User: The target is a bacterial protein, the transcription regulator PadR N-terminal domain-containing protein, and the binder is a minibinder.
Target sequence: MTQSQLDKIRLELRRGVLVLAVLASLKEAHYGYSLRKQLNDNGIEIDEGTLYPLIRRLAEQGLLDSEWQQGEGRERRYYQLSASGHSLLGQLTDEWQQLNGALSNLLGVKPEETA
Starting binder sequence, the first parent sequence: SPALEELMRRMREDGEEELLRRFRRALELKRRTGGRFSEREEKNFYDALYNAMDRYPEFPPAVLRLVQ
No laboratory measurements are used here; the structures and the effects on binding are all computational predictions. Take the triple mutant Asp47Tyr, Tyr50Gln and Asn51Lys, all on the binder's third helix. How does it compare with the parent sequence?

Expert: The triple mutant is predicted to be strongly damaging, so the parent sequence stays. In the parent, binder Asp47 forms salt bridges with target Arg74 and Arg76, Tyr50 packs against target Gly32, Glu48 and Tyr52, and the Asn51 side chain hydrogen-bonds to the backbone of target Glu75. The mutant's placement on the target is too uncertain for its new contacts to be read. Losing the negative charge at 47 probably hurts beside two arginines, but with three mutations made together, the blame can't be divided.

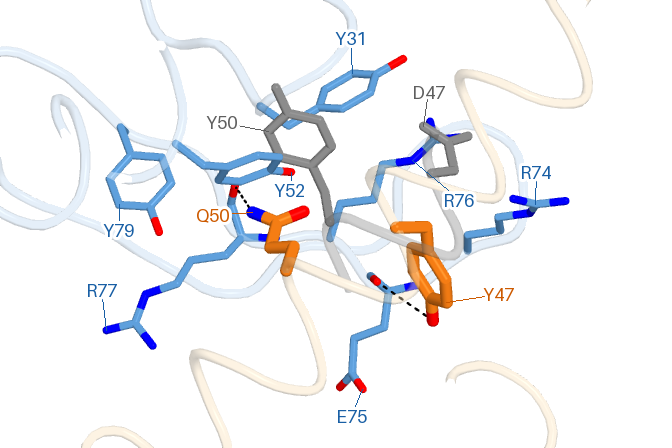
Close-up of Tyr50Gln and Asp47Tyr, with the old side chains in gray, the new ones in orange and target residues, including Tyr52, Arg74 and Arg76, in blue. Each close-up shows one of several predicted models, with close polar atoms joined by dashes; the text follows the consensus of the predictions, so the two can differ.

User: What if position 47 changes alone, as Asp47Ser?

Expert: This mutant underperforms the parent sequence in silico, by a clear margin, and is not carried forward. Asp47 is the residue that forms salt bridges with target Arg74 and Arg76. Serine is small and polar but has no charge, so it can't replace those salt bridges, which is the likely reason for the drop. The mutant's own pose is not predicted with confidence, so what Ser47 touches instead remains unknown. Since nothing else changes, the effect does belong to this position.

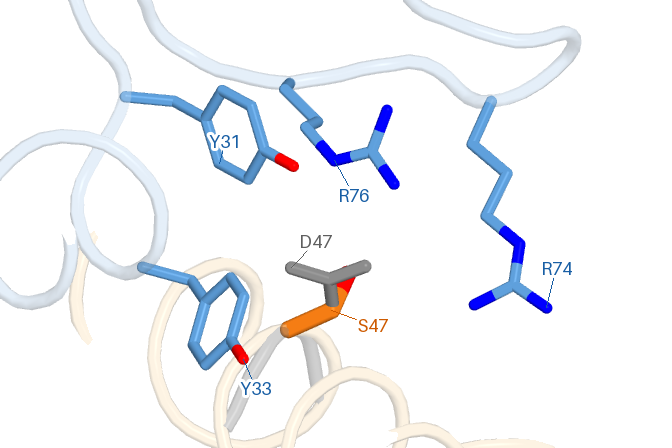
Close-up of Asp47Ser, laid onto the earlier design's pose, near target Tyr31, Tyr33, Arg74 and Arg76.

User: Next is a mutant with Asp47Arg, Asn51Val and Asp54Pro, again all on helix 3. How does it do?

Expert: It is predicted to be severely damaging, and the parent sequence is kept. Asp47 and Asn51 have the roles already described. Asp54 hydrogen-bonds to target Tyr52 through its backbone, hydrogen-bonds to Tyr52 and Tyr79, and packs against target Trp68 and Arg77. No reliable pose emerges for the mutant. Arg47 would put a positive charge near target Arg74 and Arg76, where repulsion is a plausible problem. Even so, the three mutations can't be judged separately.

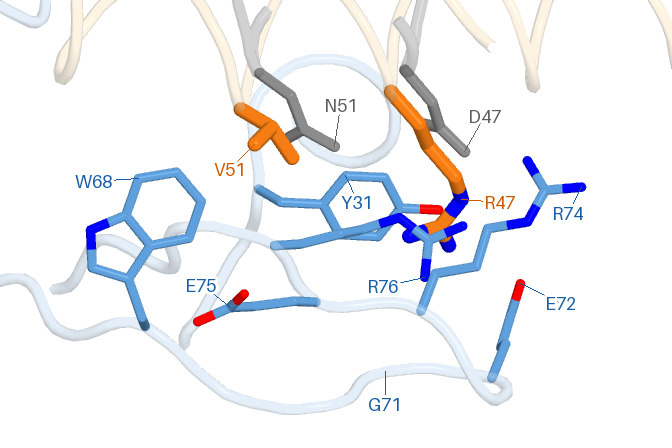
Close-up of Asp47Arg and Asn51Val, laid onto the earlier design's pose, near target Trp68, Arg74, Glu75 and Arg76.

User: Moving to helix 2, what does the charge reversal Arg22Glu do?

Expert: It is predicted to be tolerated: the mutant ranks about level with the parent sequence, which stays in place. Arg22 packs against target Arg74 despite the like charges, and Glu22 still packs there. Elsewhere, the model loses Glu42's packing on target Tyr33, Asn44's hydrogen bond to Arg74 and Asp47's salt bridge with Arg74. A negative charge beside Arg74 may offset those losses, which would fit the level result.

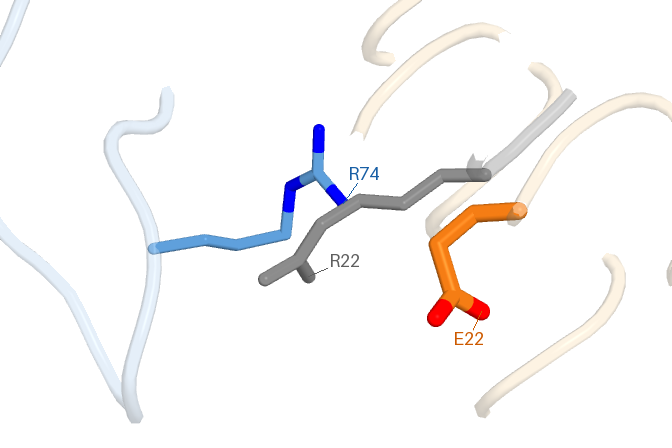
Close-up of Arg22Glu on helix 2, beside target Arg74.

User: And Asn44Asp, on helix 3?

Expert: This mutation is predicted to be neutral, so the parent sequence is unchanged. Asn44 hydrogen-bonds to target Arg74, and Asp44 forms a salt bridge with the same arginine. The two side chains are similar in size and both suit a positively charged partner, which may be why the exchange makes so little difference.

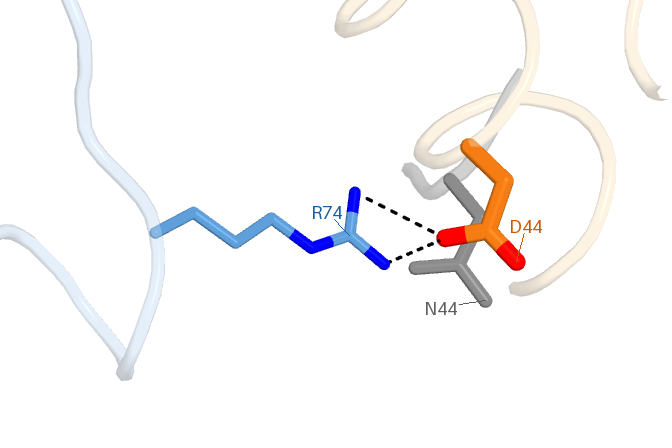
Close-up of Asn44Asp, facing target Arg74.

User: Now three mutations in one mutant: Arg55His at helix 3, Pro57Phe in the loop after it, and Leu64Ile on helix 4. What is the prediction?

Expert: The combination is predicted to be damaging, plainly though not drastically, and it is set aside. In the parent sequence, Arg55 packs against target Trp68 and forms a salt bridge with target Glu75. Pro57 makes a backbone hydrogen bond to target Arg56, while Leu64 packs against target Glu48, Gly49 and Pro53. The mutant's pose is not trustworthy enough to show which of these contacts survive. Histidine is a less dependable positive charge than arginine, so a weaker pairing with Glu75 may contribute, but the mutations are not tested apart.

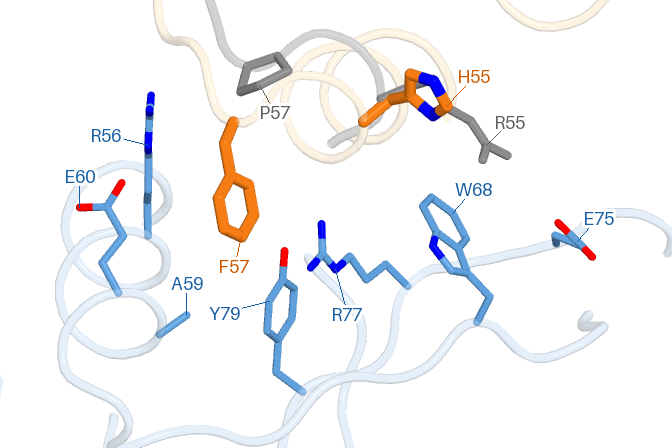
Close-up of Pro57Phe and Arg55His, near target Arg56, Trp68 and Glu75.

User: What about Asp54Glu, which keeps the acid but lengthens the side chain?

Expert: It is predicted to be tolerated, with no meaningful change, and the parent sequence remains. Glu54 keeps the packing on target Trp68 and Arg77 and the hydrogen bond to Tyr79. It also packs against target Tyr52, though the hydrogen bonds that Asp54 makes to Tyr52 are gone. Keeping the same charge and most of the same neighbors probably explains the small effect.

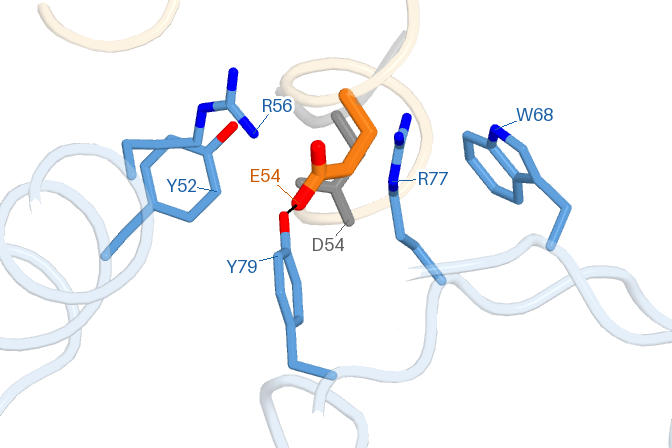
Close-up of Asp54Glu, among target Tyr52, Trp68, Arg77 and Tyr79.

User: Consider Tyr50Trp, one aromatic residue for another in the middle of helix 3.

Expert: This mutation is predicted to be highly advantageous, and the mutant becomes the new parent sequence. Tyr50 packs against target Gly32, Glu48 and Tyr52. Trp50 keeps all three, adds Leu51 and gains a hydrogen bond to Glu48. Elsewhere, binder Val67 now packs against the target's own Asp47, while Asn44's hydrogen bond to Arg74 and Asp54's hydrogen bonding to Tyr52 disappear. The likeliest reason for the gain is tryptophan's larger aromatic surface, which covers more of this partly nonpolar patch.

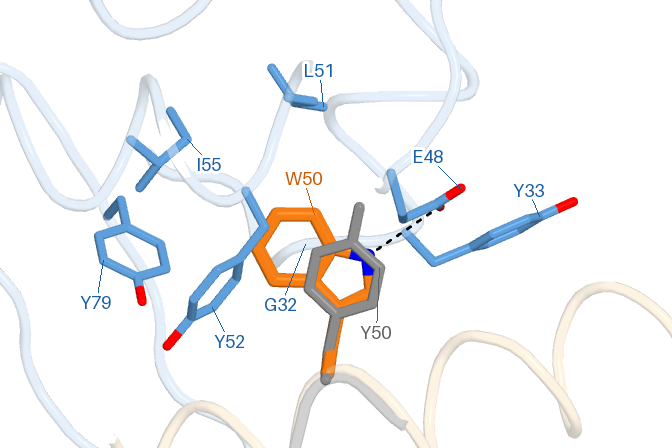
Close-up of Tyr50Trp, against target Gly32, Glu48, Leu51 and Tyr52.

User: With Trp50 in place, what happens to a mutant carrying Lys43Tyr and Asn51Tyr on helix 3 and Val67His on helix 4?

Expert: It falls far below the parent sequence in silico and is rejected. Lys43 packs against target Tyr33 and forms a salt bridge with target Glu72; Tyr43 keeps the packing and hydrogen-bonds to Arg76, but the salt bridge is lost. Tyr51 packs against target Trp68 and Glu75 in place of Asn51's hydrogen bond to the Glu75 backbone. His67 still packs on target Asp47 and adds Glu48. Binder Arg55 also loses its salt bridge with Glu75. Fewer charge pairs may account for the drop, though the share of each mutation is unknown.

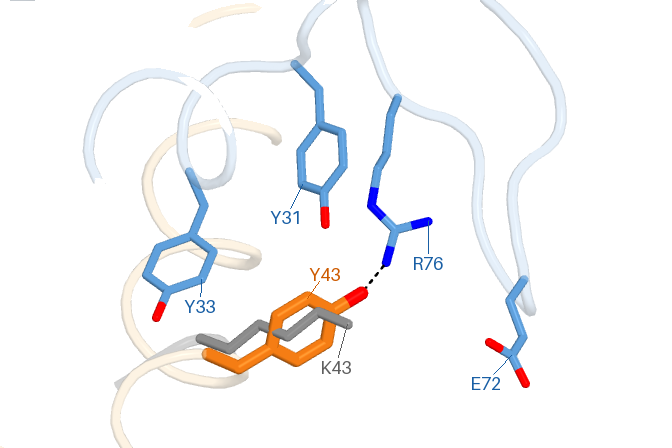
Close-up of Lys43Tyr, near target Tyr31, Tyr33, Glu72 and Arg76.

User: Another helix 3 triple: Tyr46Ile, Asp54Tyr and Arg55Lys. How does it fare?

Expert: The triple mutant is predicted to be advantageous, a clear gain, and all three mutations enter the parent sequence. Ile46 keeps Tyr46's packing on target Tyr33 and Glu48 but gives up Arg36. Tyr54 packs against target Trp68 and Arg77 and hydrogen-bonds to Arg77, whereas Asp54 bonds to Tyr79. Lys55 preserves both the packing on Trp68 and the salt bridge with Glu75. Around them, Asn44 regains its hydrogen bond to Arg74, and Trp50 reaches target Ile55 and Tyr79 but loses its hydrogen bond to Glu48. Val67 no longer touches target Asp47. An aromatic ring at 54 may suit the neighboring Trp68, but no single mutation can claim the gain.

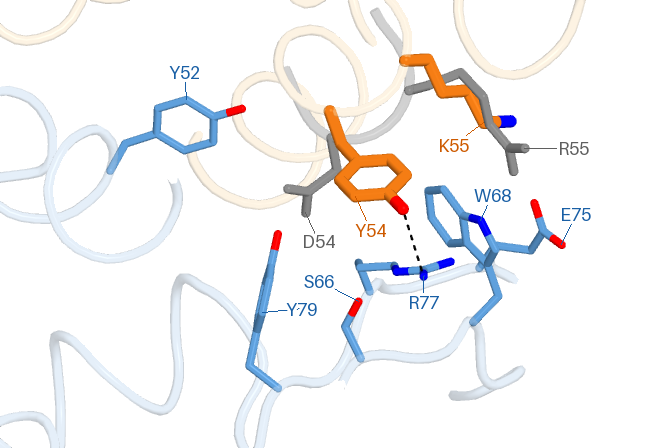
Close-up of Asp54Tyr and Arg55Lys, near target Trp68, Glu75, Arg77 and Tyr79.

User: Does Asn44Asp behave any differently in this new parent sequence?

Expert: No, it is again predicted to be neutral, and Asn44 stays. As before, a hydrogen bond to target Arg74 gives way to a salt bridge with it. Binder Leu64 also picks up packing on target Tyr52, without a visible benefit overall. Both side chains appear to satisfy the arginine about equally well.

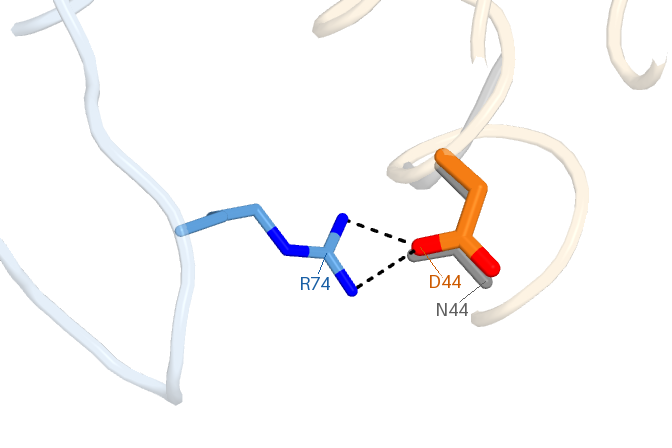
Close-up of Asn44Asp in the updated parent sequence, with target Arg74.

User: What about Ser38Thr, in a loop of the binder?

Expert: The mutation is predicted to be tolerated, with no real change, and the parent sequence is kept. Neither Ser38 nor Thr38 makes a lasting contact with the target. Adding a small methyl group away from the interface would be expected to matter little.

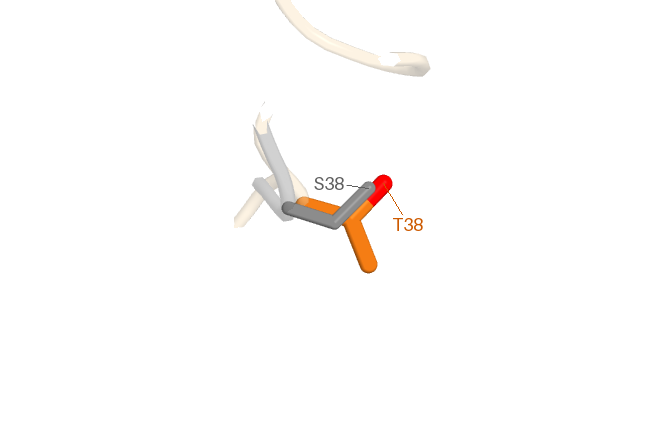
Close-up of Ser38Thr, with no target residue close enough to be drawn.

User: Next, Arg22Pro on helix 2 is combined with Lys43His and Met53Leu on helix 3. What does the prediction say?

Expert: This mutant is predicted to be heavily damaging and is not adopted. In the current parent, the Arg22 side chain hydrogen-bonds to the backbone of target Gly73 and packs against Arg74; Pro22 does neither. His43 packs against target Tyr31 and Tyr33 and hydrogen-bonds to Tyr31, but lacks Lys43's salt bridge with Glu72. Leu53 keeps Met53's contacts with target Tyr52, including the backbone hydrogen bond. Elsewhere, Lys55 loses its salt bridge with Glu75, Glu42 its packing on Tyr33 and Asp47 its packing on Arg76, while Pro61 and Leu64 gain packing on target Pro53 and Tyr52. The lost polar and charged contacts probably outweigh the added packing, but the mutations remain entangled.

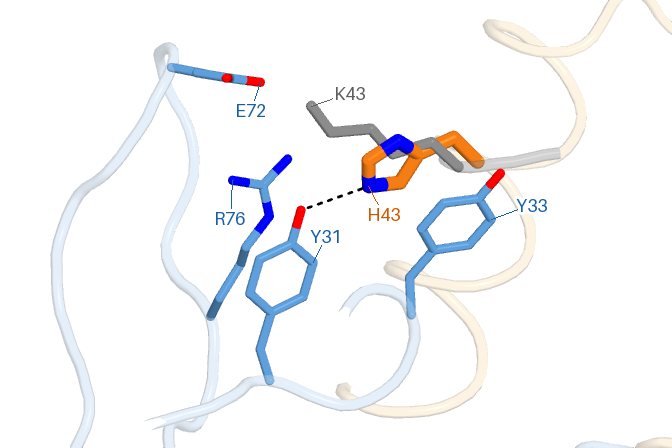
Close-up of Lys43His, near target Tyr31, Tyr33, Glu72 and Arg76.

User: Take position 55 alone: Lys55Ile.

Expert: It is predicted to be severely damaging, so Lys55 stays. Ile55 still packs against target Trp68, but the salt bridge with target Glu75 is gone. Isoleucine has no charge to offer Glu75, and that is the most likely cause, since the packing survives and this is the only mutation.

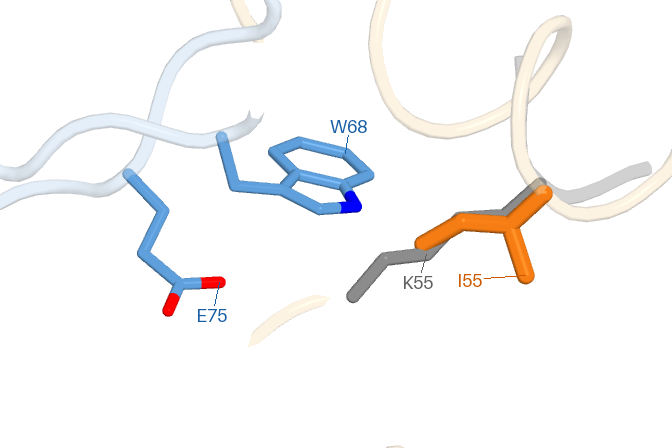
Close-up of Lys55Ile, between target Trp68 and Glu75.

User: And the mutant with Asp47Gly, Tyr54Phe and Pro57Val?

Expert: It underperforms the parent sequence by a large margin in silico and is dropped. Asp47 forms salt bridges with target Arg74 and Arg76, Tyr54 packs against Trp68 and Arg77 and hydrogen-bonds to Arg77, and Pro57 makes only slight contact with Arg56. The mutant has no dependable pose. Glycine removes the charge at 47, a probable contributor given how Asp47Ser fares alone, but the roles of Phe54 and Val57 stay unresolved.

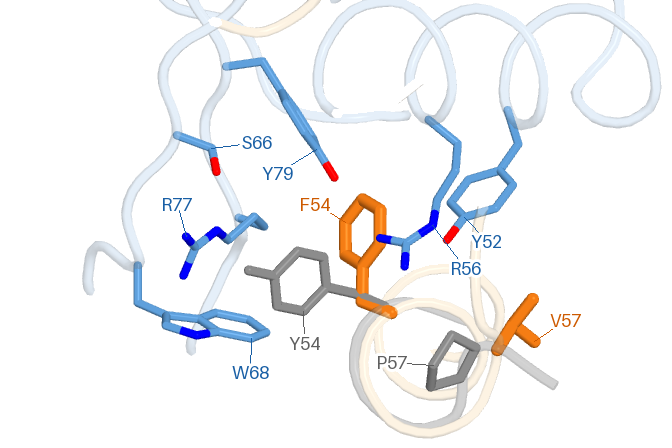
Close-up of Tyr54Phe and Pro57Val, laid onto the earlier design's pose, near target Arg56, Trp68, Arg77 and Tyr79.

User: What does Arg22Thr do by itself?

Expert: It is predicted to be strongly damaging, and Arg22 is retained. Thr22 makes no lasting contact with the target, so both the hydrogen bond to the Gly73 backbone and the packing on Arg74 are lost. Threonine is probably too short to take over arginine's role. That also fits the earlier Arg22Glu result, where the longer side chain still packs on Arg74.

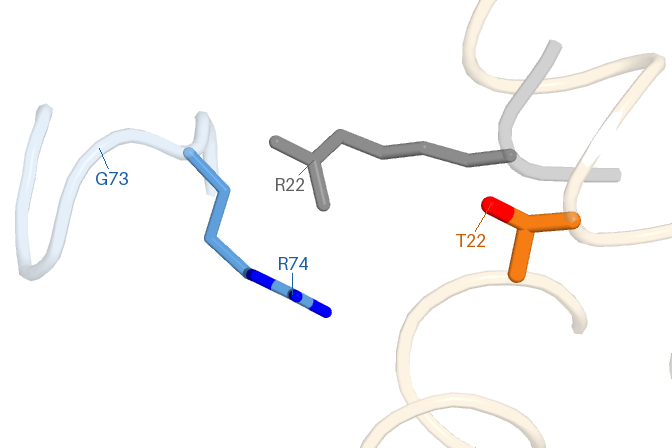
Close-up of Arg22Thr, near target Gly73 and Arg74.

User: Which sequence is the overall best, then?

Expert: It is the parent sequence carrying Tyr46Ile, Tyr50Trp, Asp54Tyr and Arg55Lys. It is predicted to be far better than the starting sequence, with a confidently modelled interface.
Best binder sequence: SPALEELMRRMREDGEEELLRRFRRALELKRRTGGRFSEREEKNFIDALWNAMYKYPEFPPAVLRLVQ

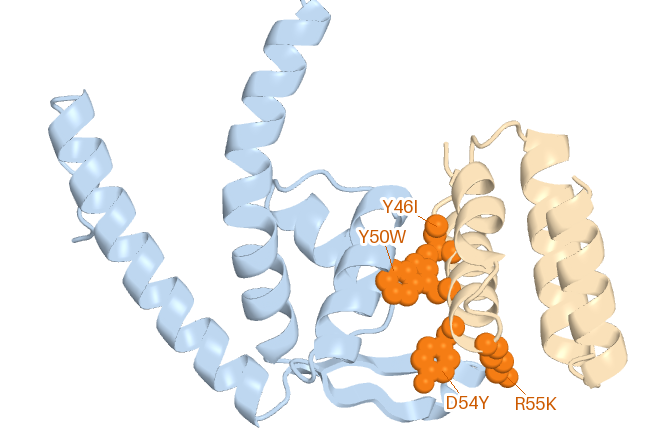
The whole complex, with the target in pale blue, the binder in pale orange and the side chains that differ from the start shown as orange spheres.

User: What does this target want from a binder?

Expert: The predictions favor a third helix that combines a broad aromatic residue with well-matched charges. Position 50 is the clearest case: tryptophan packs across target Gly32, Glu48, Leu51, Tyr52, Ile55 and Tyr79, and it outperforms tyrosine when changed alone.

Around it, charge has to match. Position 47 favors aspartate, facing target Arg74 and Arg76; serine alone is damaging, and every mutant that replaces this aspartate does worse. Position 55 favors a positive side chain that can pack on Trp68 and pair with Glu75. Lysine fills that role in the best sequence, whereas isoleucine keeps only the packing and fails. Position 44 accepts asparagine or aspartate, both of which engage Arg74.

On helix 2, position 22 needs reach. Arginine contacts Gly73 and Arg74, and threonine loses both. Glutamate is tolerated in the starting sequence, but it is not tested in the final one.

Other lessons are less certain. Lys43, which pairs with Glu72, and Asn51, which bonds to the Glu75 backbone, are replaced only in groups that do worse, so keeping them is the cautious choice. Tyr54 and Ile46 arrive together with Lys55 in an advantageous mutant, so their separate worth is unknown; at 54, glutamate is also tolerated in place of the original aspartate. Met53 and Leu64 provide packing at the edge, but their replacements are never isolated.

What the predictions advise against is removing the charge at 47 or 55, or shortening the side chain at 22. Position 38, away from the target, tolerates the one small change tried there.